The target was a cyclic nucleotide-binding domain-containing protein from Bacteroidota, and the sequence shown may be only one domain of it.

Target sequence: MYAEILRTTGSYLDAEVEIFERMITVREVGKNTVLLQKGDIARSIYCLLEGAVRQYDVIPDAGHNVINLHIAGEWFLNYESLIAQRPSTVFIDTFADSRILEITLDAVHYLTGRSLAFLQLNKVLEGALSRMQFFDQSMTPVEKYRSILENRPGLIQAFPLKTISSFLKVTPETLSRVRNAAARGAIS

Starting binder, a 67-residue minibinder: MIVTIEADGKTYTFDTDRGNVDDDDGMPLEAAKAQLRTLDDLVRQGKGSPEIDLQRFILRQLIAALE

The two are predicted to dock like this:
Amino acid sequence: MYAEILRTTGSYLDAEVEIFERMITVREVGKNTVLLQKGDIARSIYCLLEGAVRQYDVIPDAGHNVINLHIAGEWFLNYESLIAQRPSTVFIDTFADSRILEITLDAVHYLTGRSLAFLQLNKVLEGALSRMQFFDQSMTPVEKYRSILENRPGLIQAFPLKTISSFLKVTPETLSRVRNAAARGAIS
Amino acid sequence: MIVTIEADGKTYTFDTDRGNVDDDDGMPLEAAKAQLRTLDDLVRQGKGSPEIDLQRFILRQLIAALE
Repeated sequence: MYAEILRTTGSYLDAEVEIFERMITVREVGKNTVLLQKGDIARSIYCLLEGAVRQYDVIPDAGHNVINLHIAGEWFLNYESLIAQRPSTVFIDTFADSRILEITLDAVHYLTGRSLAFLQLNKVLEGALSRMQFFDQSMTPVEKYRSILENRPGLIQAFPLKTISSFLKVTPETLSRVRNAAARGAIS
Repeated sequence: MIVTIEADGKTYTFDTDRGNVDDDDGMPLEAAKAQLRTLDDLVRQGKGSPEIDLQRFILRQLIAALE
């Protein structure tokens, strides 16, 4: 059952959990499955139960620009597309075989109409906003890496160096040096 | 649940665990509508932000649920 997933957003009665479980979809998807196509309007909020997910744009002749990475236990969505109901500027895909809980905006509206407790689902949007703003500060590469180690250590294990370096907006060489220095305690 | 919405240094708090005690008597609905109008005005003035967009989204959900 998915009561624990729902209760990460707040307090709910058992009857509310039952309604929630009727409105969600859980599915297994293979590696490299596109969950949101660039140009499409986001309709859903997701929780990653197993696997790995990335949000990225493709820059002609430059490859993938990683906007976000997600690991098991995390809720995820494209914030700007979902909030404004406008075309997404990025893709969302699976980086590994994954199991995903999905809830559509229509289902969220239905749930909120049944109980105002479901306004607590907006904690997911608050989390997405917080992660989107992670790189708005004047953070050094060391500070970015330390934050991942402290707050999201599973991310290091779920993605290769090149993908993490794109996410942090540093070169793979810089990230390698930062990682080595952190391992020696030289940057504490 | 306590739903807290902040704008312009003011805090509005709604207690959803009380059921619909604030149902049609107007205070949380009218407060939500007034706050939404204030935030919409900020966006029209070019003072929007991702945080303001979230508050507007939450307010629309609340208003739709109470109406």

Every structure and binding effect described here was computed, and none was measured.

The first candidate carried two mutations on the binder's helix 3, P50Q and Q61S. It seems that the pair, when placed in the starting design, is unfavorable to predicted binding. P50 had offered a backbone hydrogen bond to the target's Y79. Q50 kept that bond and added a hydrogen bond to E80 and packing against L129. Q61 had packed on L119 and hydrogen-bonded to N122, whereas S61 only grazed H109, T112 and L119. The shorter serine probably gave up useful contact, but the two mutations were not tested apart. The starting design remained the current lead.

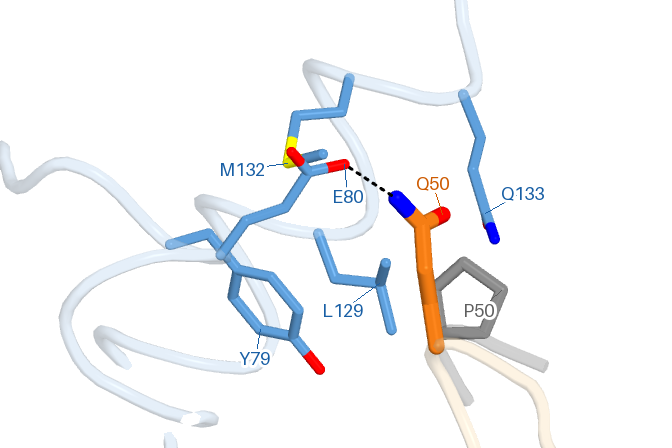
P50Q, with the old side chain in gray, the new one in orange and target residues including Y79, E80 and L129 in blue. Each close-up shows one of several predicted models, with close polar atoms joined by dashes; some don't hold up in repeat predictions, and the text doesn't count them.

The next candidate was L62K, near the end of helix 3. My guess, from the prediction, is that L62K strengthens binding. L62 had made only light contact with the target's L116 and L119. K62 packed on L119, and the whole binder settled into a somewhat shifted pose. Lysine's long carbon chain can lie against a greasy residue while its charge stays in water, which may be why it suited this spot. L62K was carried forward as the new lead.

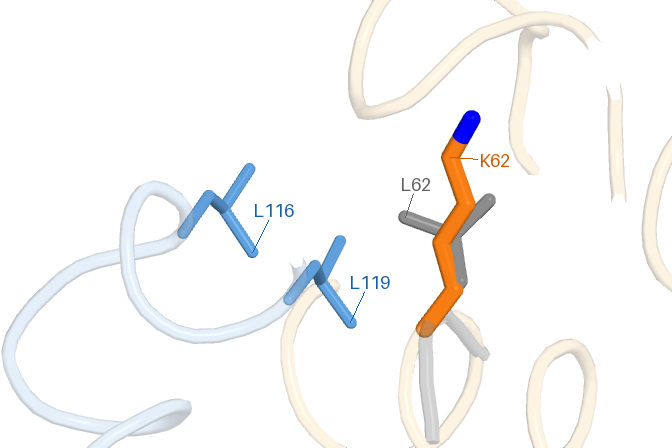
L62K beside target residues L116 and L119.

I58V and Q61L came together, again on helix 3. The pair, applied to this binder, yields a much looser predicted binder of the target. In the lead, I58 packed on N122, while Q61 packed on L119 and hydrogen-bonded to N122. With both mutations, the model no longer settled on a trustworthy placement, so the new contacts cannot be read. Leucine cannot hydrogen-bond through its side chain, so losing the link to N122 is a plausible part of the damage, though V58 may share the blame. The lead stayed as it was.

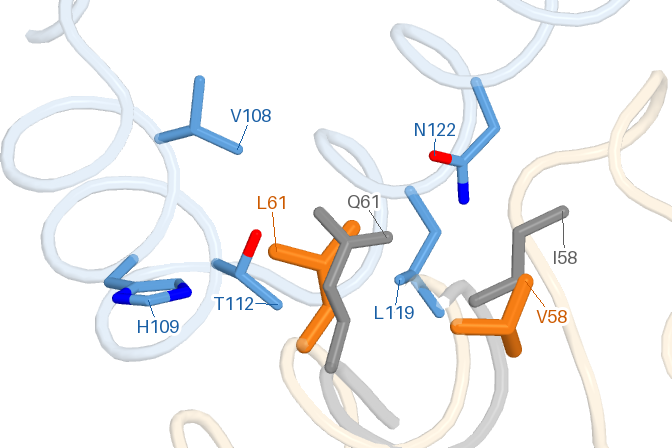
I58V and Q61L, with target residues including H109, L119 and N122.

L66A trimmed a side chain at the far end of helix 3. Compared with the current lead, L66A is predicted to reduce affinity for the target sharply. L66 had only brushed L116, yet the alanine version lost any dependable pose. Alanine offers less greasy surface, which fits the direction of the change, but so light a contact does not explain its size. L66 was kept.

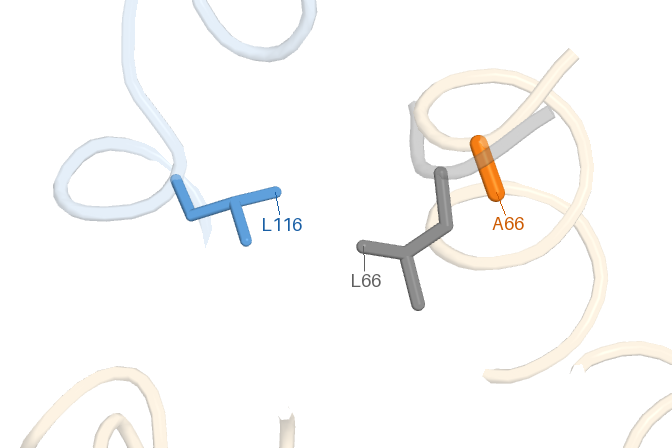
L66A beside target residue L116.

D53Y and R60Q were tried together in the middle of helix 3. For this double variant, the interface with the target is predicted to bind far worse. D53 and R60 had each touched I83 only lightly, and neither replacement could be placed with confidence. Tyrosine is much bulkier than aspartate and may have crowded the helix against the target, but the contacts do not show this, nor which mutation mattered more. The lead did not change.

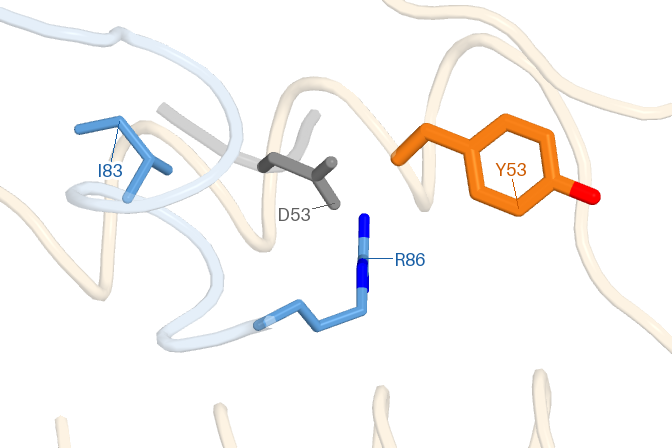
D53Y, laid onto the earlier design's pose, with target residues I83 and R86.

A65K put a long, charged side chain on helix 3 where a small one had been. The A65K change seems to hurt badly, as far as the prediction goes. A65 had sat lightly against the target's T112 and L116, and with lysine there the predicted complex lost its definition. A likely reason is size: a spot that fits alanine closely may have no room for lysine. The alanine stayed.

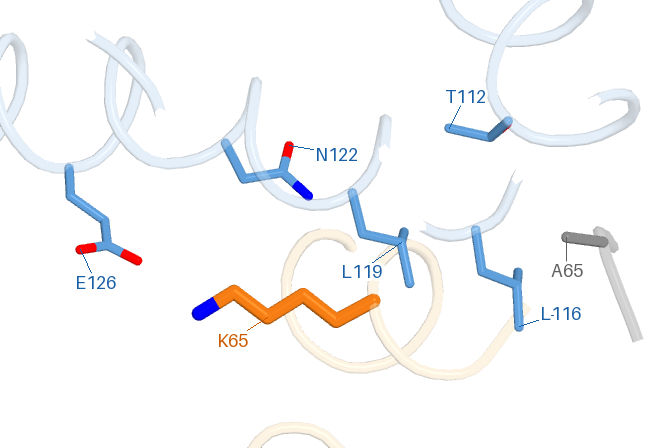
A65K, laid onto the earlier design's pose, with target residues including T112, L116 and L119.

P50V and F57H changed both the start and the middle of helix 3. It seems that this pair, when placed in the current lead, is strongly unfavorable to predicted binding. P50 had its backbone bond to Y79 and packed on M132; F57 was buried among I83, L105 and L125. Neither new residue had a reliable position. Histidine is more polar than phenylalanine and so a poorer match for three greasy neighbors, which may account for some of the loss. V50's share is unknown. The candidate was dropped.

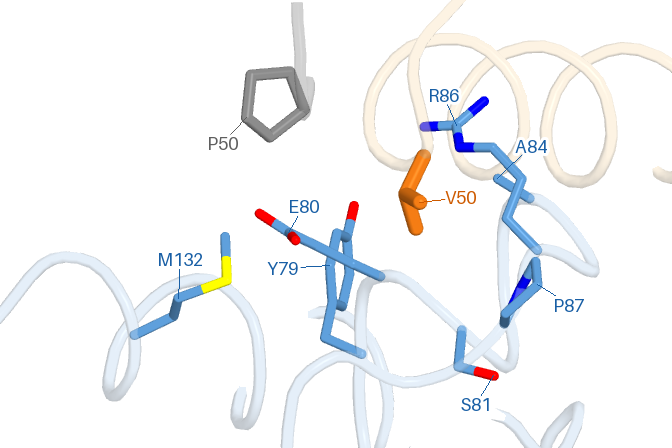
P50V, laid onto the earlier design's pose, with target residues including Y79, R86 and M132.

L54Y and R60Y introduced two tyrosines on helix 3. My guess, from the prediction, is that together they weaken binding severely. L54 had packed on the target's L125 and E126, and R60 had lightly touched I83. The model gave no dependable pose for the double variant. Two large aromatic rings may have been too much for a close-fitting helix, but the contacts do not separate their effects. L54 and R60 both stayed.

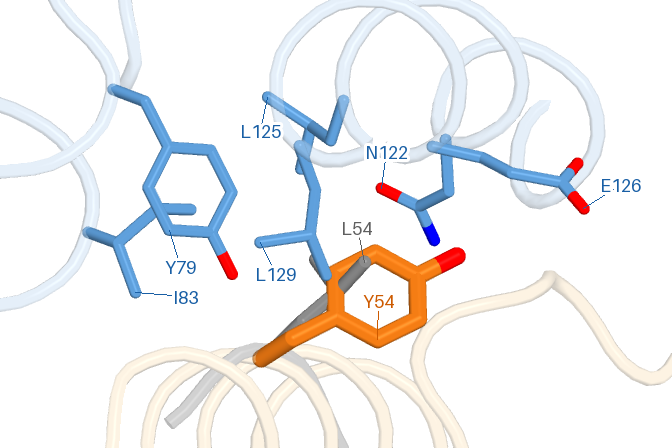
L54Y, with target residues including I83, L125 and E126.

P50R and L54W were paired next. The two, applied to this binder, yield a far looser predicted binder of the target. P50 was still bonded to Y79 through its backbone and packed on M132, and L54 still rested on L125 and E126. Once both were replaced, no placement could be trusted. Tryptophan is greasy like leucine but much larger, so bulk is again a reasonable suspect; R50 may have contributed too. The lead was unchanged.

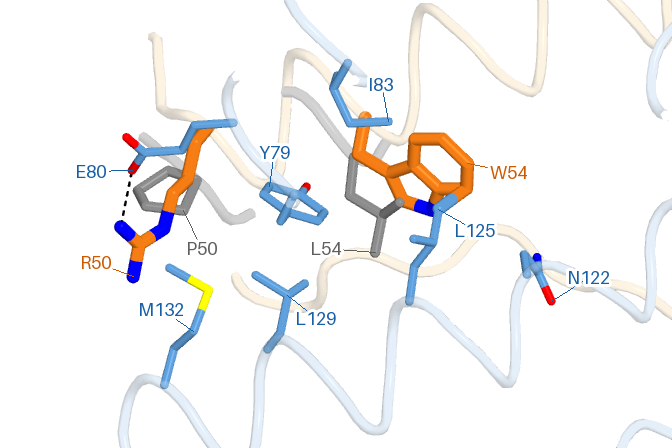
P50R and L54W, with target residues including Y79, L125 and M132.

D24F on helix 1 and K33R on helix 2 both lay away from the interface. Compared with the current lead, the pair is predicted to enhance affinity for the target. Neither position had a steady contact with the target before or after. The differences appeared elsewhere: V21 packed on K123, D22 formed a salt bridge with K123, and L66 packed on L116, while P50 lost its packing on M132. How two distant mutations brought this about is not clear from the contacts, nor is which one mattered. Both were carried forward.

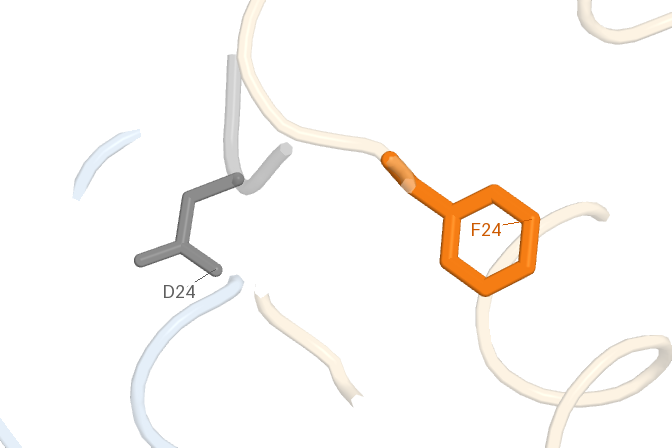
D24F, with the old binder laid onto the new pose and no target residue close enough to be drawn.

F57K and A65G returned to helix 3. For this variant, the interface with the target is predicted to bind far worse. F57 was packing on I83 and L125, and A65 was touching T112 and L116. The pose became unreliable with K57 and G65 in place. Putting a positive charge among greasy residues is the likelier problem, though glycine, which loosens helices, could have added to it. The lead held.

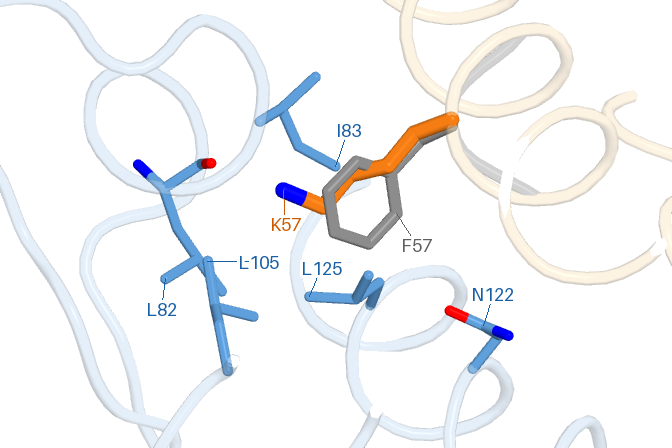
F57K, laid onto the earlier design's pose, with target residues including I83, L105 and L125.

Q35A on helix 2 was combined with E51K near the start of helix 3. The double change seems to help, according to the prediction. Residue 35 had no steady contact with the target in either form. E51 had packed on L129 and hydrogen-bonded to Q133; K51 instead formed a salt bridge with E126. Swapping a negative side chain for a positive one near an acidic target residue is sensible chemistry, and may outweigh the loss of D22's salt bridge with K123 and L66's packing on L116. Q35A's part is untested. Both mutations joined the lead.

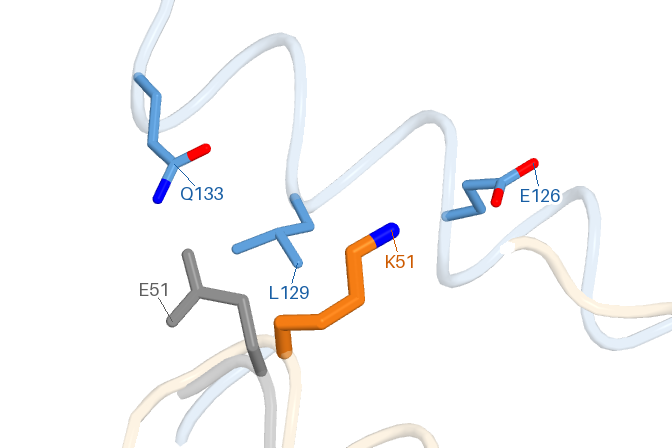
E51K, with target residues E126, L129 and Q133.

V21N on helix 1 came with D53L on helix 3. It seems that the pair, when placed in the current lead, is very unfavorable to predicted binding. V21 had packed on N122, K123 and E126, but N21 barely reached L119 and E126. L53 touched I83 as lightly as D53 had, and A65 gained packing on T112. The clearest loss was valine's packing, which the more polar asparagine did not replace, although D53L cannot be cleared. Neither was kept.

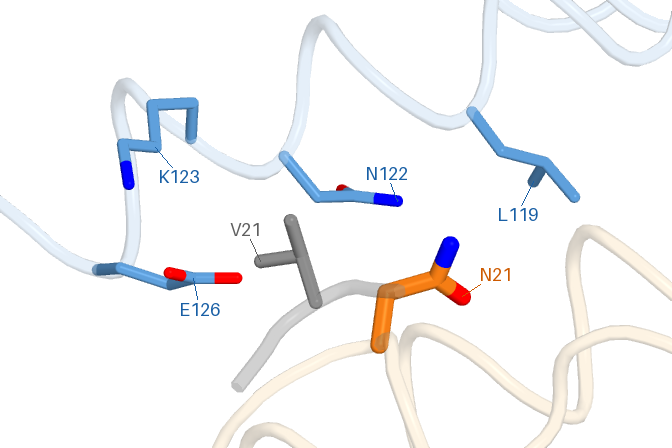
V21N, with target residues L119, N122, K123 and E126.

P50E and A65T were the next pair. My guess, from the prediction, is that they weaken binding greatly. On paper they added contacts: E50 kept the backbone bond to Y79 and the packing on L129 while gaining a hydrogen bond to Q133, and T65 hydrogen-bonded to T112 and packed on L116. The contacts therefore do not explain the result, which warns against judging a mutation by counting them. P50 and A65 remained.

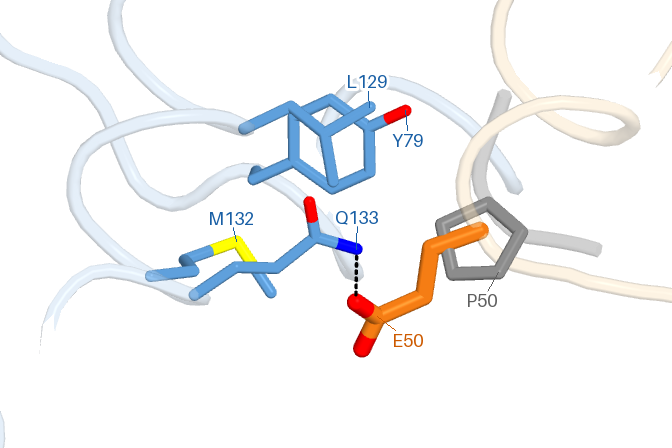
P50E, with target residues Y79, L129, M132 and Q133.

K51L and D53G altered neighboring parts of helix 3. The pair, applied to this binder, yields a far looser predicted binder of the target. K51 had its salt bridge with E126, and D53 only skimmed I83. Neither replacement could be placed reliably. Leucine has no charge to pair with E126, which fits the loss, while glycine may have made the helix less stable. The lead kept K51 and D53.

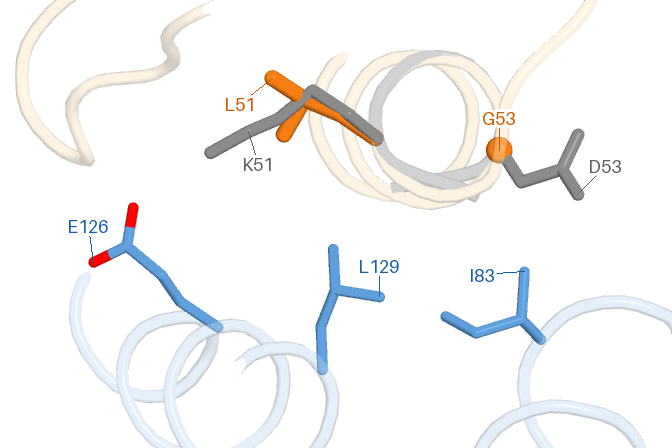
K51L and D53G, laid onto the earlier design's pose, with target residues I83, E126 and L129.

G19P, in the loop before helix 1, was tested alone. Compared with the current lead, G19P is predicted to preserve affinity for the target. G19 had skimmed E126, and P19 did the same while also just reaching L129. So small a difference in contact agrees with so small an effect. G19P was not carried forward.

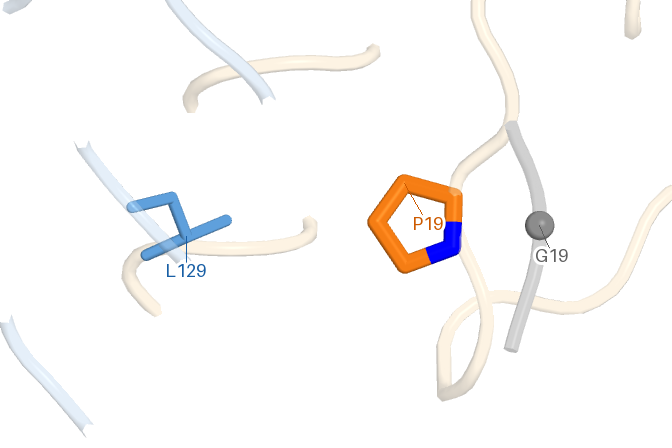
G19P beside target residue L129.

The same G19P was then combined with D25L on helix 1. For this variant, the interface with the target is predicted to bind better. P19 again made only light contact. D25 had no steady contact, whereas L25 packed on L119 and Q120. N20 also gained a hydrogen bond to K123, and D22 regained its salt bridge there, while V21 let go of E126 and Q61 of L119. Since G19P alone had made no real difference, D25L probably accounts for most of the gain, by setting a greasy side chain against L119. Both mutations entered the lead.

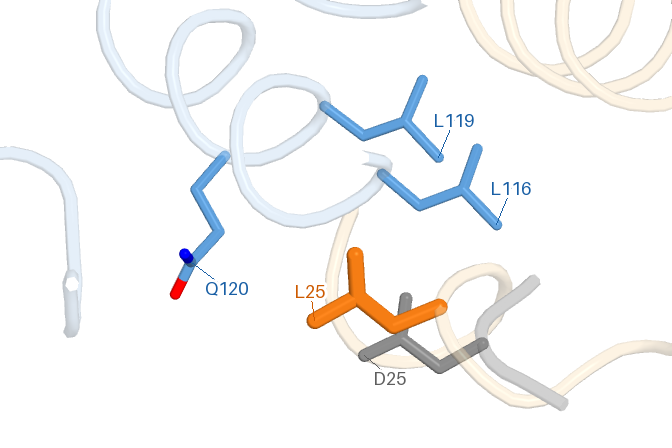
D25L, with target residues L116, L119 and Q120.

T16V and N20S both fell in the loop before helix 1. The double change seems to do nothing for predicted binding. Residue 16 had no steady contact in either form. N20 had hydrogen-bonded to K123, while S20 only brushed E126. V21 gained packing on Q120, but K51, F57 and A65 each lost a contact, with L129, L105 and T112 respectively. The hydrogen bond from N20 may therefore be worth little, unless T16V masked its loss. The lead stood.

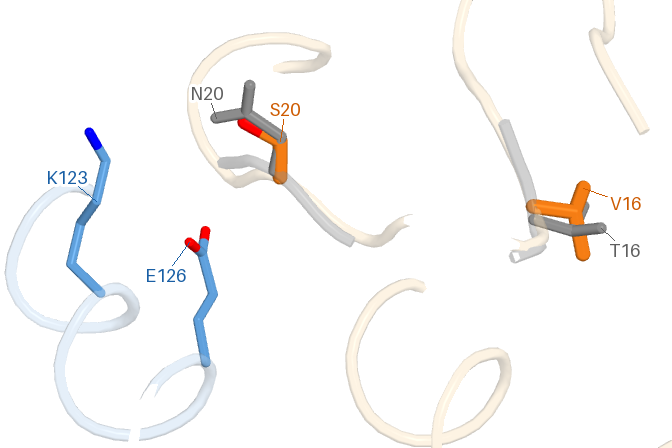
T16V and N20S, with target residues K123 and E126.

The best design overall was therefore the one that added G19P and D25L to L62K, D24F, K33R, Q35A and E51K. It was predicted to bind far better than the starting design, with a confident interface.

Final binder: MIVTIEADGKTYTFDTDRPNVDDFLGMPLEAARAALRTLDDLVRQGKGSPKIDLQRFILRQKIAALE

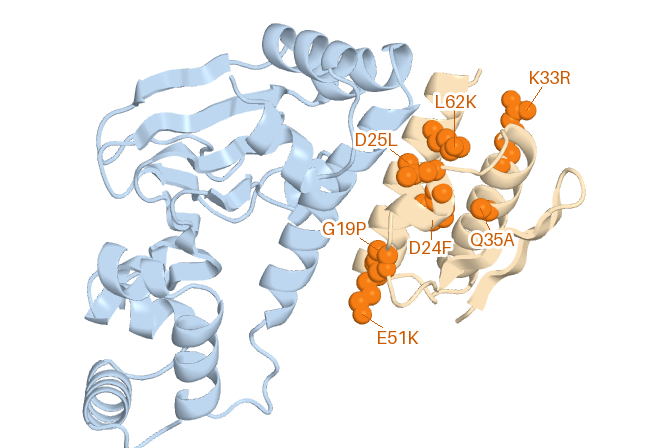
The whole final complex, with the target in pale blue, the binder in pale orange and the side chains that differ from the start as orange spheres.

For this target, the predictions favor a binder whose helix 3 lies against a largely greasy helical surface, with helix 1 adding support. F57 sits at the center, among I83, L105 and L125, and should stay aromatic and greasy; histidine and lysine both came with large losses, though never alone. L54, against L125 and E126, seems to want a mid-sized greasy side chain rather than a tyrosine or tryptophan. L66 should keep its bulk near L116, and A65 should stay small, since lysine there failed alone. Q61 is best kept for its hydrogen bond to N122, and I58 beside it is best left as it is.

Around the edges, charge and length matter more. Lysine suits position 62, along L119, and probably position 51, near E126 and L129. On helix 1, a greasy residue at 25 covers L119 and Q120, V21 is worth keeping, and D22 can pair with K123. P50 and D53 are best left alone: every replacement came with a loss, but always beside another mutation, so the reason remains open. Above all, avoid polar or charged groups in the greasy center and oversized side chains where helix 3 fits closely, and do not take extra contacts as proof of a better binder.